# Antibody mutations against an OmpR/PhoB-type domain-containing protein

The target is an OmpR/PhoB-type domain-containing protein from Bacillales.

Target sequence: MYLDKDCYLDVSQEVLVKRGLRIHFSRIQFRILERLAQDICRPVSSEEIIAYAWGPHSLVSKDELYVYINRIRNRLEDNPKKPKYLLSVRGYGYILFQRVKDTDLLKKH

Starting antibody Fv, numbered sequentially along each chain: VH: QVQLQESGPGLVKPSQTLSLTCSFSGFSLSDLLDSVGWIRQPSGKGLEWLAHIYYNDEKDYNPSLKSRLTISKDTSKNQVSLKITSVTAADTAVYFCARTVFPDDYFQSWGQGTLVTVSS VL: DIQMTQSTSSLSASVGDRVTITCRASQSISNDLNWYQQKPGKAVKLLIYWDDYLESGVPSRFSGSGSGTDYTLTISSLQQEDFATYFCQQDFDDSLTFGQGTKLEIK

Computed backbone of the complex, before any changes:
Amino acid sequence: MYLDKDCYLDVSQEVLVKRGLRIHFSRIQFRILERLAQDICRPVSSEEIIAYAWGPHSLVSKDELYVYINRIRNRLEDNPKKPKYLLSVRGYGYILFQRVKDTDLLKKH
Amino acid sequence: QVQLQESGPGLVKPSQTLSLTCSFSGFSLSDLLDSVGWIRQPSGKGLEWLAHIYYNDEKDYNPSLKSRLTISKDTSKNQVSLKITSVTAADTAVYFCARTVFPDDYFQSWGQGTLVTVSS
Amino acid sequence: DIQMTQSTSSLSASVGDRVTITCRASQSISNDLNWYQQKPGKAVKLLIYWDDYLESGVPSRFSGSGSGTDYTLTISSLQQEDFATYFCQQDFDDSLTFGQGTKLEIK
Repeated sequence: MYLDKDCYLDVSQEVLVKRGLRIHFSRIQFRILERLAQDICRPVSSEEIIAYAWGPHSLVSKDELYVYINRIRNRLEDNPKKPKYLLSVRGYGYILFQRVKDTDLLKKH
Repeated sequence: QVQLQESGPGLVKPSQTLSLTCSFSGFSLSDLLDSVGWIRQPSGKGLEWLAHIYYNDEKDYNPSLKSRLTISKDTSKNQVSLKITSVTAADTAVYFCARTVFPDDYFQSWGQGTLVTVSS
Repeated sequence: DIQMTQSTSSLSASVGDRVTITCRASQSISNDLNWYQQKPGKAVKLLIYWDDYLESGVPSRFSGSGSGTDYTLTISSLQQEDFATYFCQQDFDDSLTFGQGTKLEIK
């Protein structure tokens, strides 16, 4: 899955290829990205992300989710302080965003 | 169709508070990803971003002006307001409001602007 | 704040000319660069976002390119309606700064 011209997320291999460099994610980081990638370019609630990554009966808080989101951003984003791919939807959850126009080719399928 | 219209006082005296209103149609700040921002342009000069407000009442301000700016919204009226305190001649400009769709911070649709002059 | 510099404040050109407008950032902005068109008495219009993506309804004679600190807007064959002022803007950081503008005038 291309997030940008030089940024490829391989959800099946749990790696990010950014400018030719392979970056691995922890299991929790991978599950967060996997859930967001299932609804690419669409918001996913914090509650749904927590249930997917840690399980439906988890006591994990939104603050703990935020710590993991920041860890992912530090690997994924060119400027983690102003993310372009893994963004907060304030008061709701998060979105994994795709900055390529190949979505028209995907819609034709 | 998305439309935005600014309104303001036209003339404001130095040290007073400048108040601006953006009225818009074709979208709502109840929509999860919509936001409204303010940009200004002094005569014959460039554009300067001032502030954004989001559907959930979160706000971003230009760091250089943050202490003087207050943005607010009335979602039921499709209105956004901006206040600028302690104005000087440097605040004389055309003021624009514009729509952005999160996650992007580029300005997709703009109003026509309203001139505000700060003069004694 | 990231400073955006449009070194040319004014350009003169004729209909049919190829025109290039430049914008330089004070640091790398990873293609987080947008272009706007301003005409007197009209709302500002988004032309280009993410460096080289054309906004819907904008003619294909407009194109963007660049990387790092250096970005350009190109009009491949200038039309009468293209005489306007053009601004670049970065959204790489929270300052959301604009260039000073380049006015494109009829020769």

Every structure here, like every gain, loss or lack of change, is a computed estimate rather than a measurement.

## Heavy L32V

In the starting design, which serves as the reference, heavy L32 in CDR-H1 rests against target P43 and V89. What happens when it becomes valine?

Result: The design scores below the reference and is set aside. Heavy V32 still touches target P43 but loses V89, probably because the shorter side chain cannot span this hydrophobic patch.

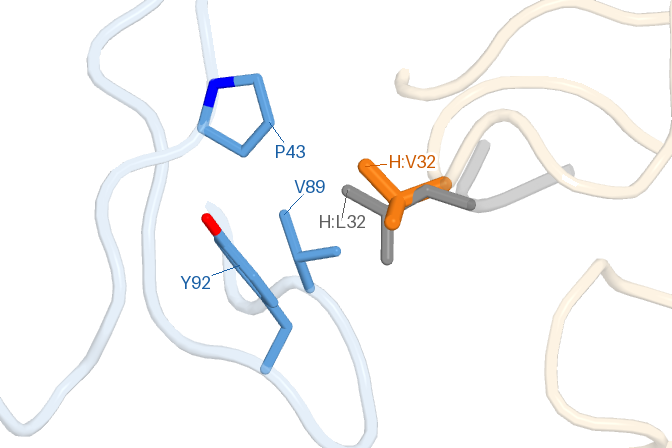
Heavy L32V is shown with the old side chain in gray, the new one in orange, and target P43, V89 and Y92 in blue. Here and below, any dashes link polar atoms that lie close in one sampled model; the text follows the consensus of the predictions, so the two can differ.

## Light Y53K

Light Y53 in CDR-L2 lies against target K5, V100 and K101 and hydrogen-bonds to the backbone of target R99. How does lysine fare here?

Result: The mutation is predicted to impair binding greatly and is dropped. The complex cannot be modelled reliably, so its contacts are unknown. Repulsion between the new lysine and the target's positive residues is a plausible cause.

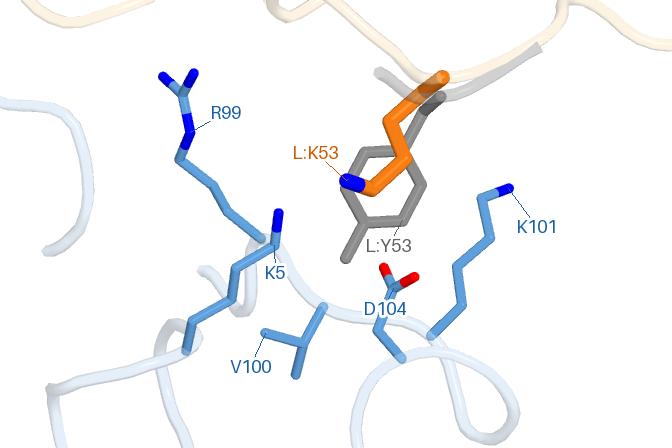
Light Y53K is shown with target K5, R99, V100, K101 and D104.

## Light D93Y

Light D93 in CDR-L3 only grazes target N79 and K82. What does a tyrosine do in its place?

Result: This design scores below the reference, which stays. Light Y93 merely brushes target K82, while contacts shift elsewhere. Light S30 and D32 gain bonds to target K84, but the losses include heavy D105's salt bridge to target K82 and light D91's backbone hydrogen bond to target K84. The bulky ring may disturb how the antibody sits.

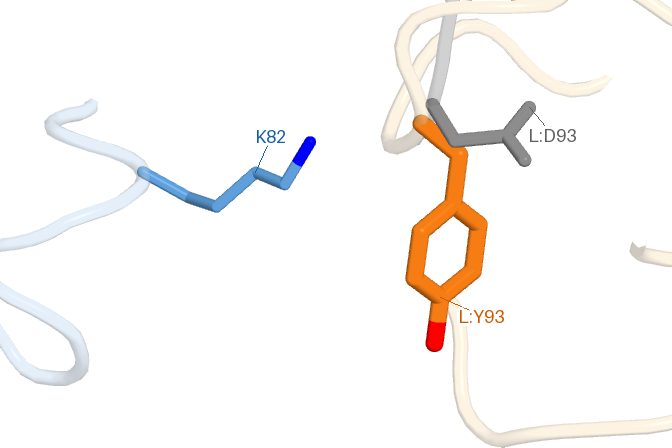
Light D93Y is shown near target K82, with the old binder superimposed on the new pose.

## Heavy N56D

Heavy N56 in CDR-H2 makes faint contact with target R90. How does aspartate, similar in size but negative, compare?

Result: The mutation is predicted to improve binding, and this design becomes the reference. Heavy D56 hydrogen-bonds to target R90 through its own backbone. Attraction between the carboxylate and the nearby arginine may also help, although no salt bridge appears between them in this design.

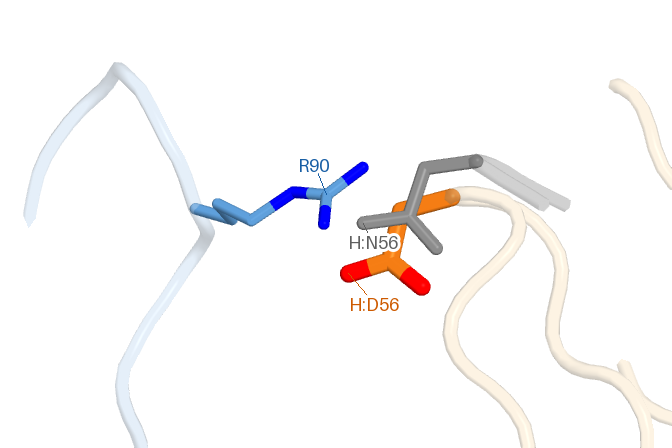
Heavy N56D is shown near target R90, with the old binder superimposed on the new pose.

## Light D32S

Light D32 in CDR-L1 forms a salt bridge with target R99. What follows from changing it to serine?

Result: The design scores below the reference, so the aspartate stays. Light S32 has only a glancing contact with target K84. Serine is short and uncharged, and the lost pairing with target R99 likely explains the decline.

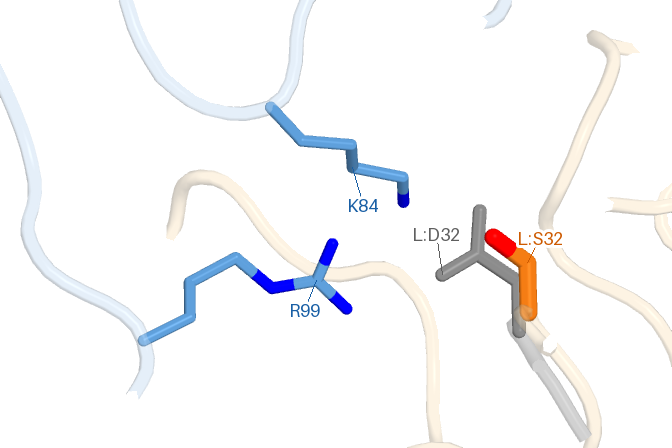
Light D32S is shown with target K84 and R99.

## Heavy D104S

Heavy D104 in CDR-H3 is only just in contact with target K84 and R99. What is the effect of serine here?

Result: The design scores about level with the reference and is not adopted. Heavy S104 lightly touches target K84. The aspartate is loosely engaged in this reference, so there is probably little to lose.

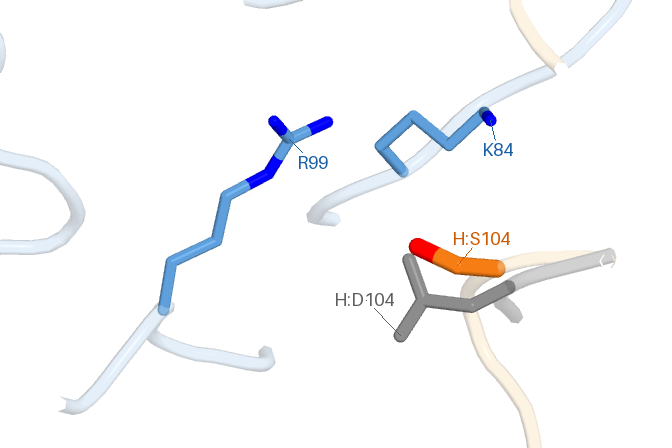
Heavy D104S is shown with target K84 and R99.

## Heavy P103W

Heavy P103 in CDR-H3 nestles against target K84, L87 and F97. How does the much larger tryptophan fare?

Result: Tryptophan is predicted to impair binding, and proline is retained. Heavy W103 contacts target L87, I95 and F97 but no longer K84. Among other shifts, heavy L33 leaves target F97, and the salt bridge to target R90 passes from heavy E58 to heavy D56. The large ring seems to reach new surface at the cost of the surrounding fit.

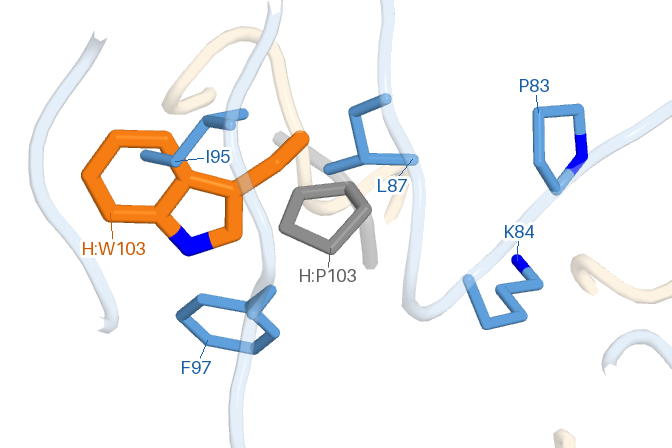
Heavy P103W is shown with target P83, K84, L87, I95 and F97.

## Light D91W

Light D91 in CDR-L3 meets target K84 with a salt bridge and a backbone hydrogen bond. What happens when tryptophan replaces it?

Result: The design scores far below the reference and is discarded. Light W91 keeps the backbone bond and leans on target K82, but the salt bridge is gone. Heavy L32 and L33 also lose contact with target P43 and F97, respectively. Both the missing charge and the added bulk may contribute.

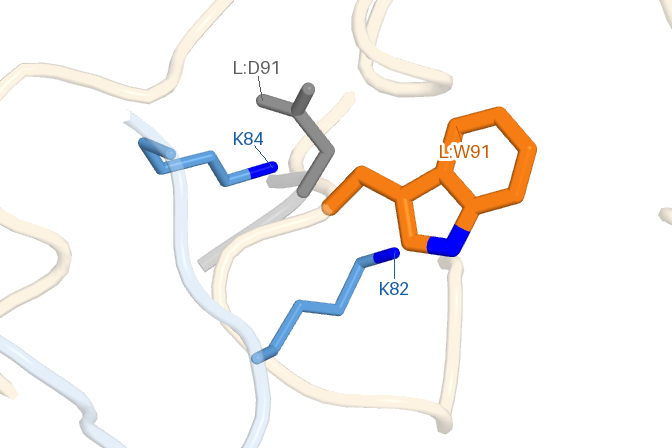
Light D91W is shown with target K82 and K84.

## Light S95P

Light S95 in CDR-L3 has no lasting contact with the target. What does proline do at this position?

Result: The design scores above the reference and replaces it, so light S95P joins heavy N56D. Light P95 makes no consistent contact either. Elsewhere, heavy P103 gains a backbone hydrogen bond to target K84 and light D93 a hydrogen bond to target N79, while heavy D56 loses its bond to target R90. Proline restricts the backbone and may hold the loop in a favorable shape.

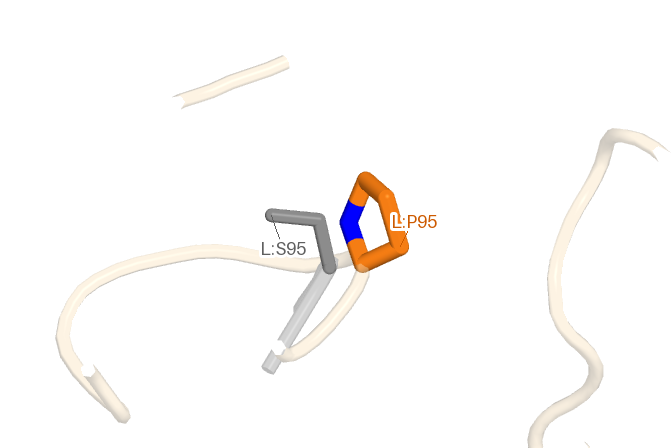
Light S95P is shown with no target residue close enough to be drawn.

## Heavy F102L

Heavy F102 in CDR-H3 sits against target L87. How does leucine compare with the aromatic ring?

Result: Leucine is predicted to improve binding and is carried into the new reference. Heavy L102 still contacts target L87, while light Y49 gains a hydrogen bond to target K101 and light Y53 a contact with target D104. The local contact does not explain the gain, though a smaller side chain may let the antibody settle more comfortably.

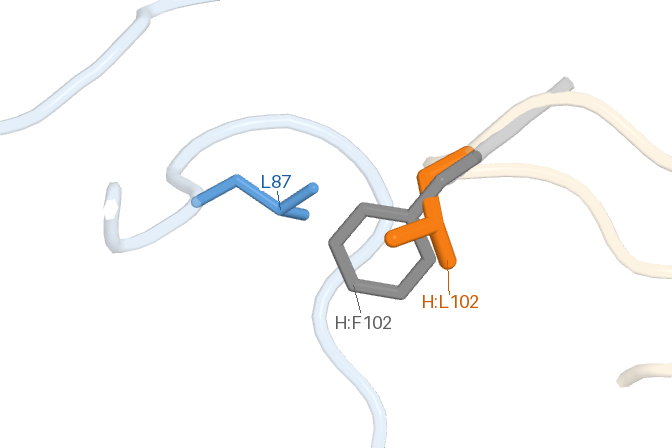
Heavy F102L is shown with target L87.

## Light W50Q

Light W50 in CDR-L2 lies along target R99. What happens when it becomes glutamine?

Result: Predicted binding is essentially unchanged, and the reference keeps tryptophan. Light Q50 rests on target R99 too, which suggests that this contact does not require an aromatic ring.

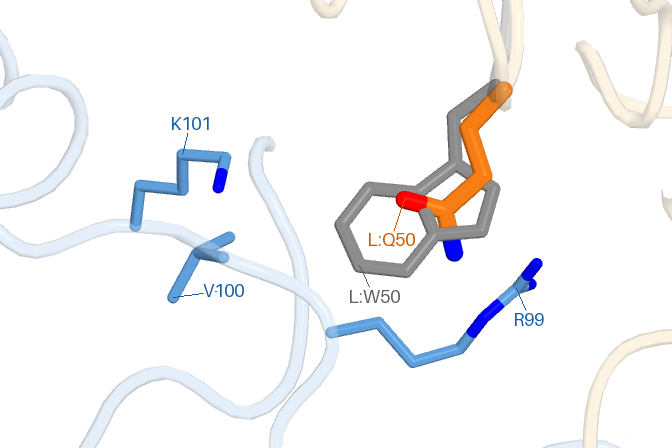
Light W50Q is shown with target R99, V100 and K101.

## Heavy D105L

Heavy D105 in CDR-H3 presses against target K82 and forms a salt bridge with it. What is the effect of a nonpolar leucine?

Result: The design roughly ties with the reference and is not carried forward. Heavy L105 only skims target K82 and K84. Heavy D60, however, picks up a salt bridge to target K82, which may make up for the lost one.

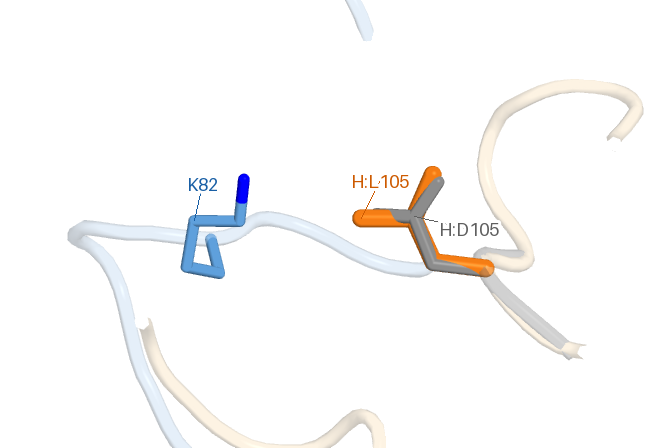
Heavy D105L is shown with target K82.

## Light D93S

In the current reference, light D93 hydrogen-bonds to target N79. How does serine fare at this CDR-L3 position?

Result: The two designs score about the same, and the reference stands. Light S93 has only marginal contact with target N79 and K82, and light Y53 no longer rests on target D104. The aspartate appears dispensable, which fits the idea that bulk is the trouble with light D93Y.

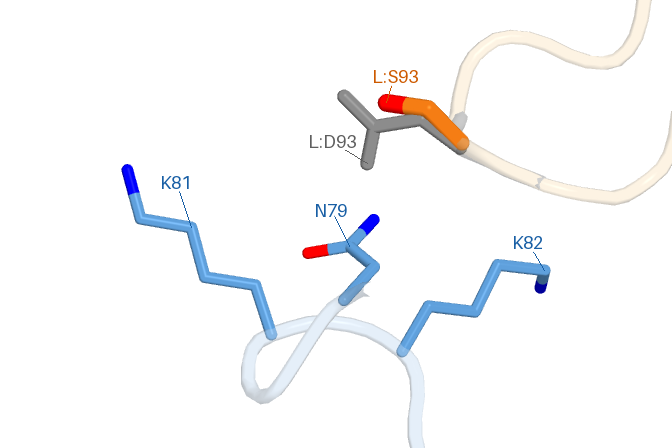
Light D93S is shown with target N79, K81 and K82.

## Light Y53D

Light Y53 now contacts target K5, K101 and D104, with a hydrogen bond to the last. What does aspartate do at this CDR-L2 position?

Result: The design scores on a par with the reference, so tyrosine stays. Light D53 touches only target K101, and light Y49 loses its hydrogen bond to that lysine. A negative charge in these positive surroundings may offset the lost contacts, whereas light Y53K, made on an earlier reference, removes the ring and adds a like charge.

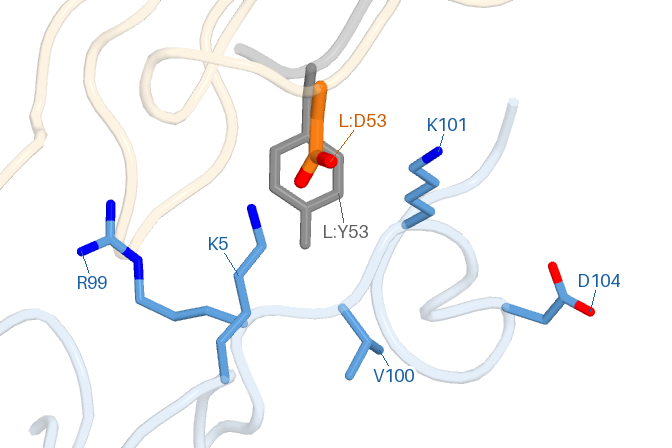
Light Y53D is shown with target K5, R99, V100, K101 and D104.

## Light D91L

Light D91 still has its salt bridge and backbone hydrogen bond to target K84. How does leucine, closer to aspartate in size than tryptophan is, perform?

Result: Leucine is predicted to impair binding severely and is rejected. Light L91 loses both bonds and scarcely reaches target K82. Heavy P103's backbone bond to target K84 and heavy D104's salt bridge to target R99 also disappear. With such different side chains both faring badly, the lost carboxylate is the likely common cause.

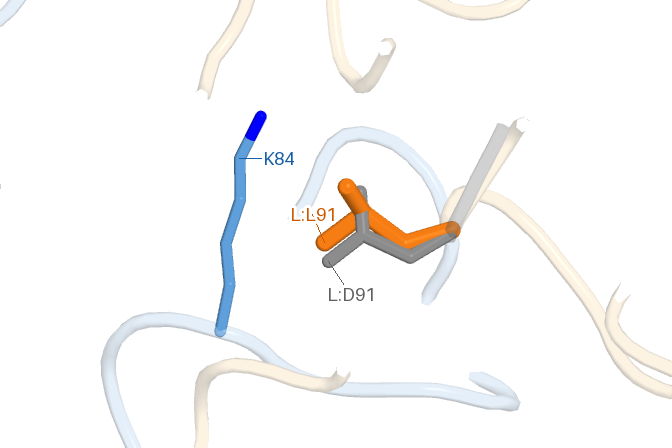
Light D91L is shown with target K84.

## Light F92Y

Light F92 in CDR-L3 covers target D78 and N79, and its backbone hydrogen-bonds to N79. What comes of adding a hydroxyl to the ring?

Result: There is no clear change in predicted binding, and phenylalanine remains. Light Y92 keeps these contacts and adds a hydrogen bond to the backbone of target D78, while light D93 gains a salt bridge to target K81. The new bonds may only repay the cost of taking polar groups out of water.

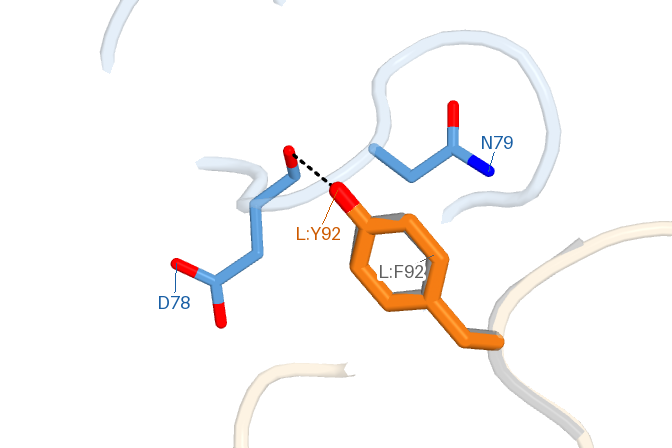
Light F92Y is shown with target D78 and N79.

## Heavy E58Y

Heavy E58 in CDR-H2 lies against target R90 and forms a salt bridge with it. How does tyrosine compare?

Result: The design scores much like the reference and is not taken up. Heavy Y58 hardly meets target R90, so the contacts do not explain the tolerance. This salt bridge may simply contribute little.

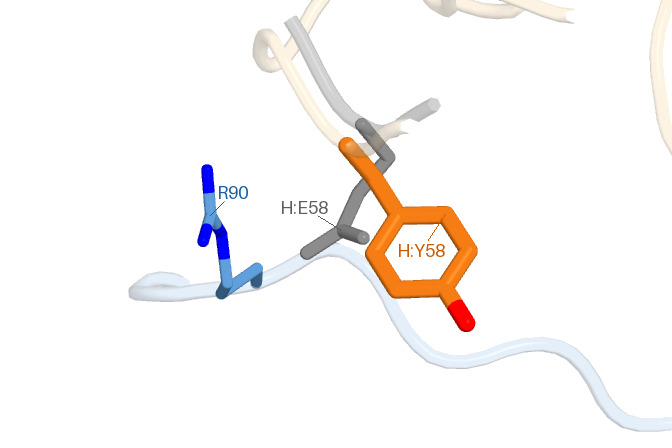
Heavy E58Y is shown with target R90.

## Heavy N56D/F102L with light S95P

The best design overall carries these three mutations. It scores far above the starting antibody, and its interface is modelled with confidence.

Final sequence: VH: QVQLQESGPGLVKPSQTLSLTCSFSGFSLSDLLDSVGWIRQPSGKGLEWLAHIYYDDEKDYNPSLKSRLTISKDTSKNQVSLKITSVTAADTAVYFCARTVLPDDYFQSWGQGTLVTVSS VL: DIQMTQSTSSLSASVGDRVTITCRASQSISNDLNWYQQKPGKAVKLLIYWDDYLESGVPSRFSGSGSGTDYTLTISSLQQEDFATYFCQQDFDDPLTFGQGTKLEIK

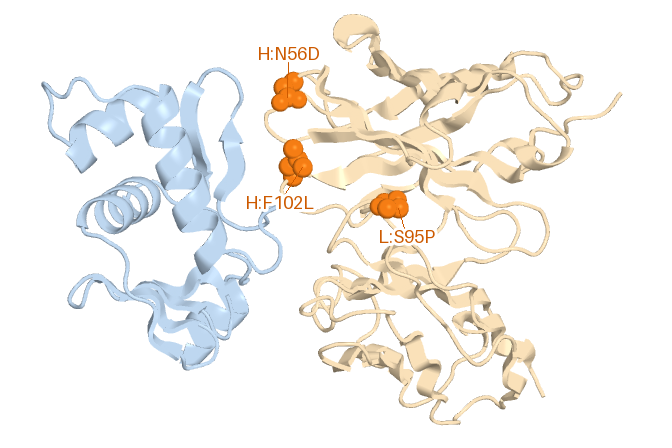
The whole final complex is shown with the target in pale blue, the binder in pale orange, and the side chains of heavy N56D/F102L and light S95P as orange spheres.

## What this target wants from a binder

The predictions favor acidic side chains facing the target's lysine- and arginine-rich loops. The clearest case is light D91, paired with target K84, followed by light D32, paired with target R99. Aspartate is also preferred to asparagine at heavy 56, near target R90.

For the hydrophobic surface formed by target P43, L87, I95 and F97, they favor moderately sized nonpolar residues: leucine at heavy 32 and 102 and proline at heavy 103. Proline is also favored at light 95, possibly for loop shape. Heavy 58, 104 and 105 and light 50 and 92 each tolerate the single replacement tried, so a modelled contact is not always a requirement.

The predictions argue against hydrophobic replacements for light D91, serine at light 32, and lysine at light 53, where tyrosine or aspartate serves. They also disfavor shortening heavy L32 or placing a large aromatic ring at heavy 103 or light 93.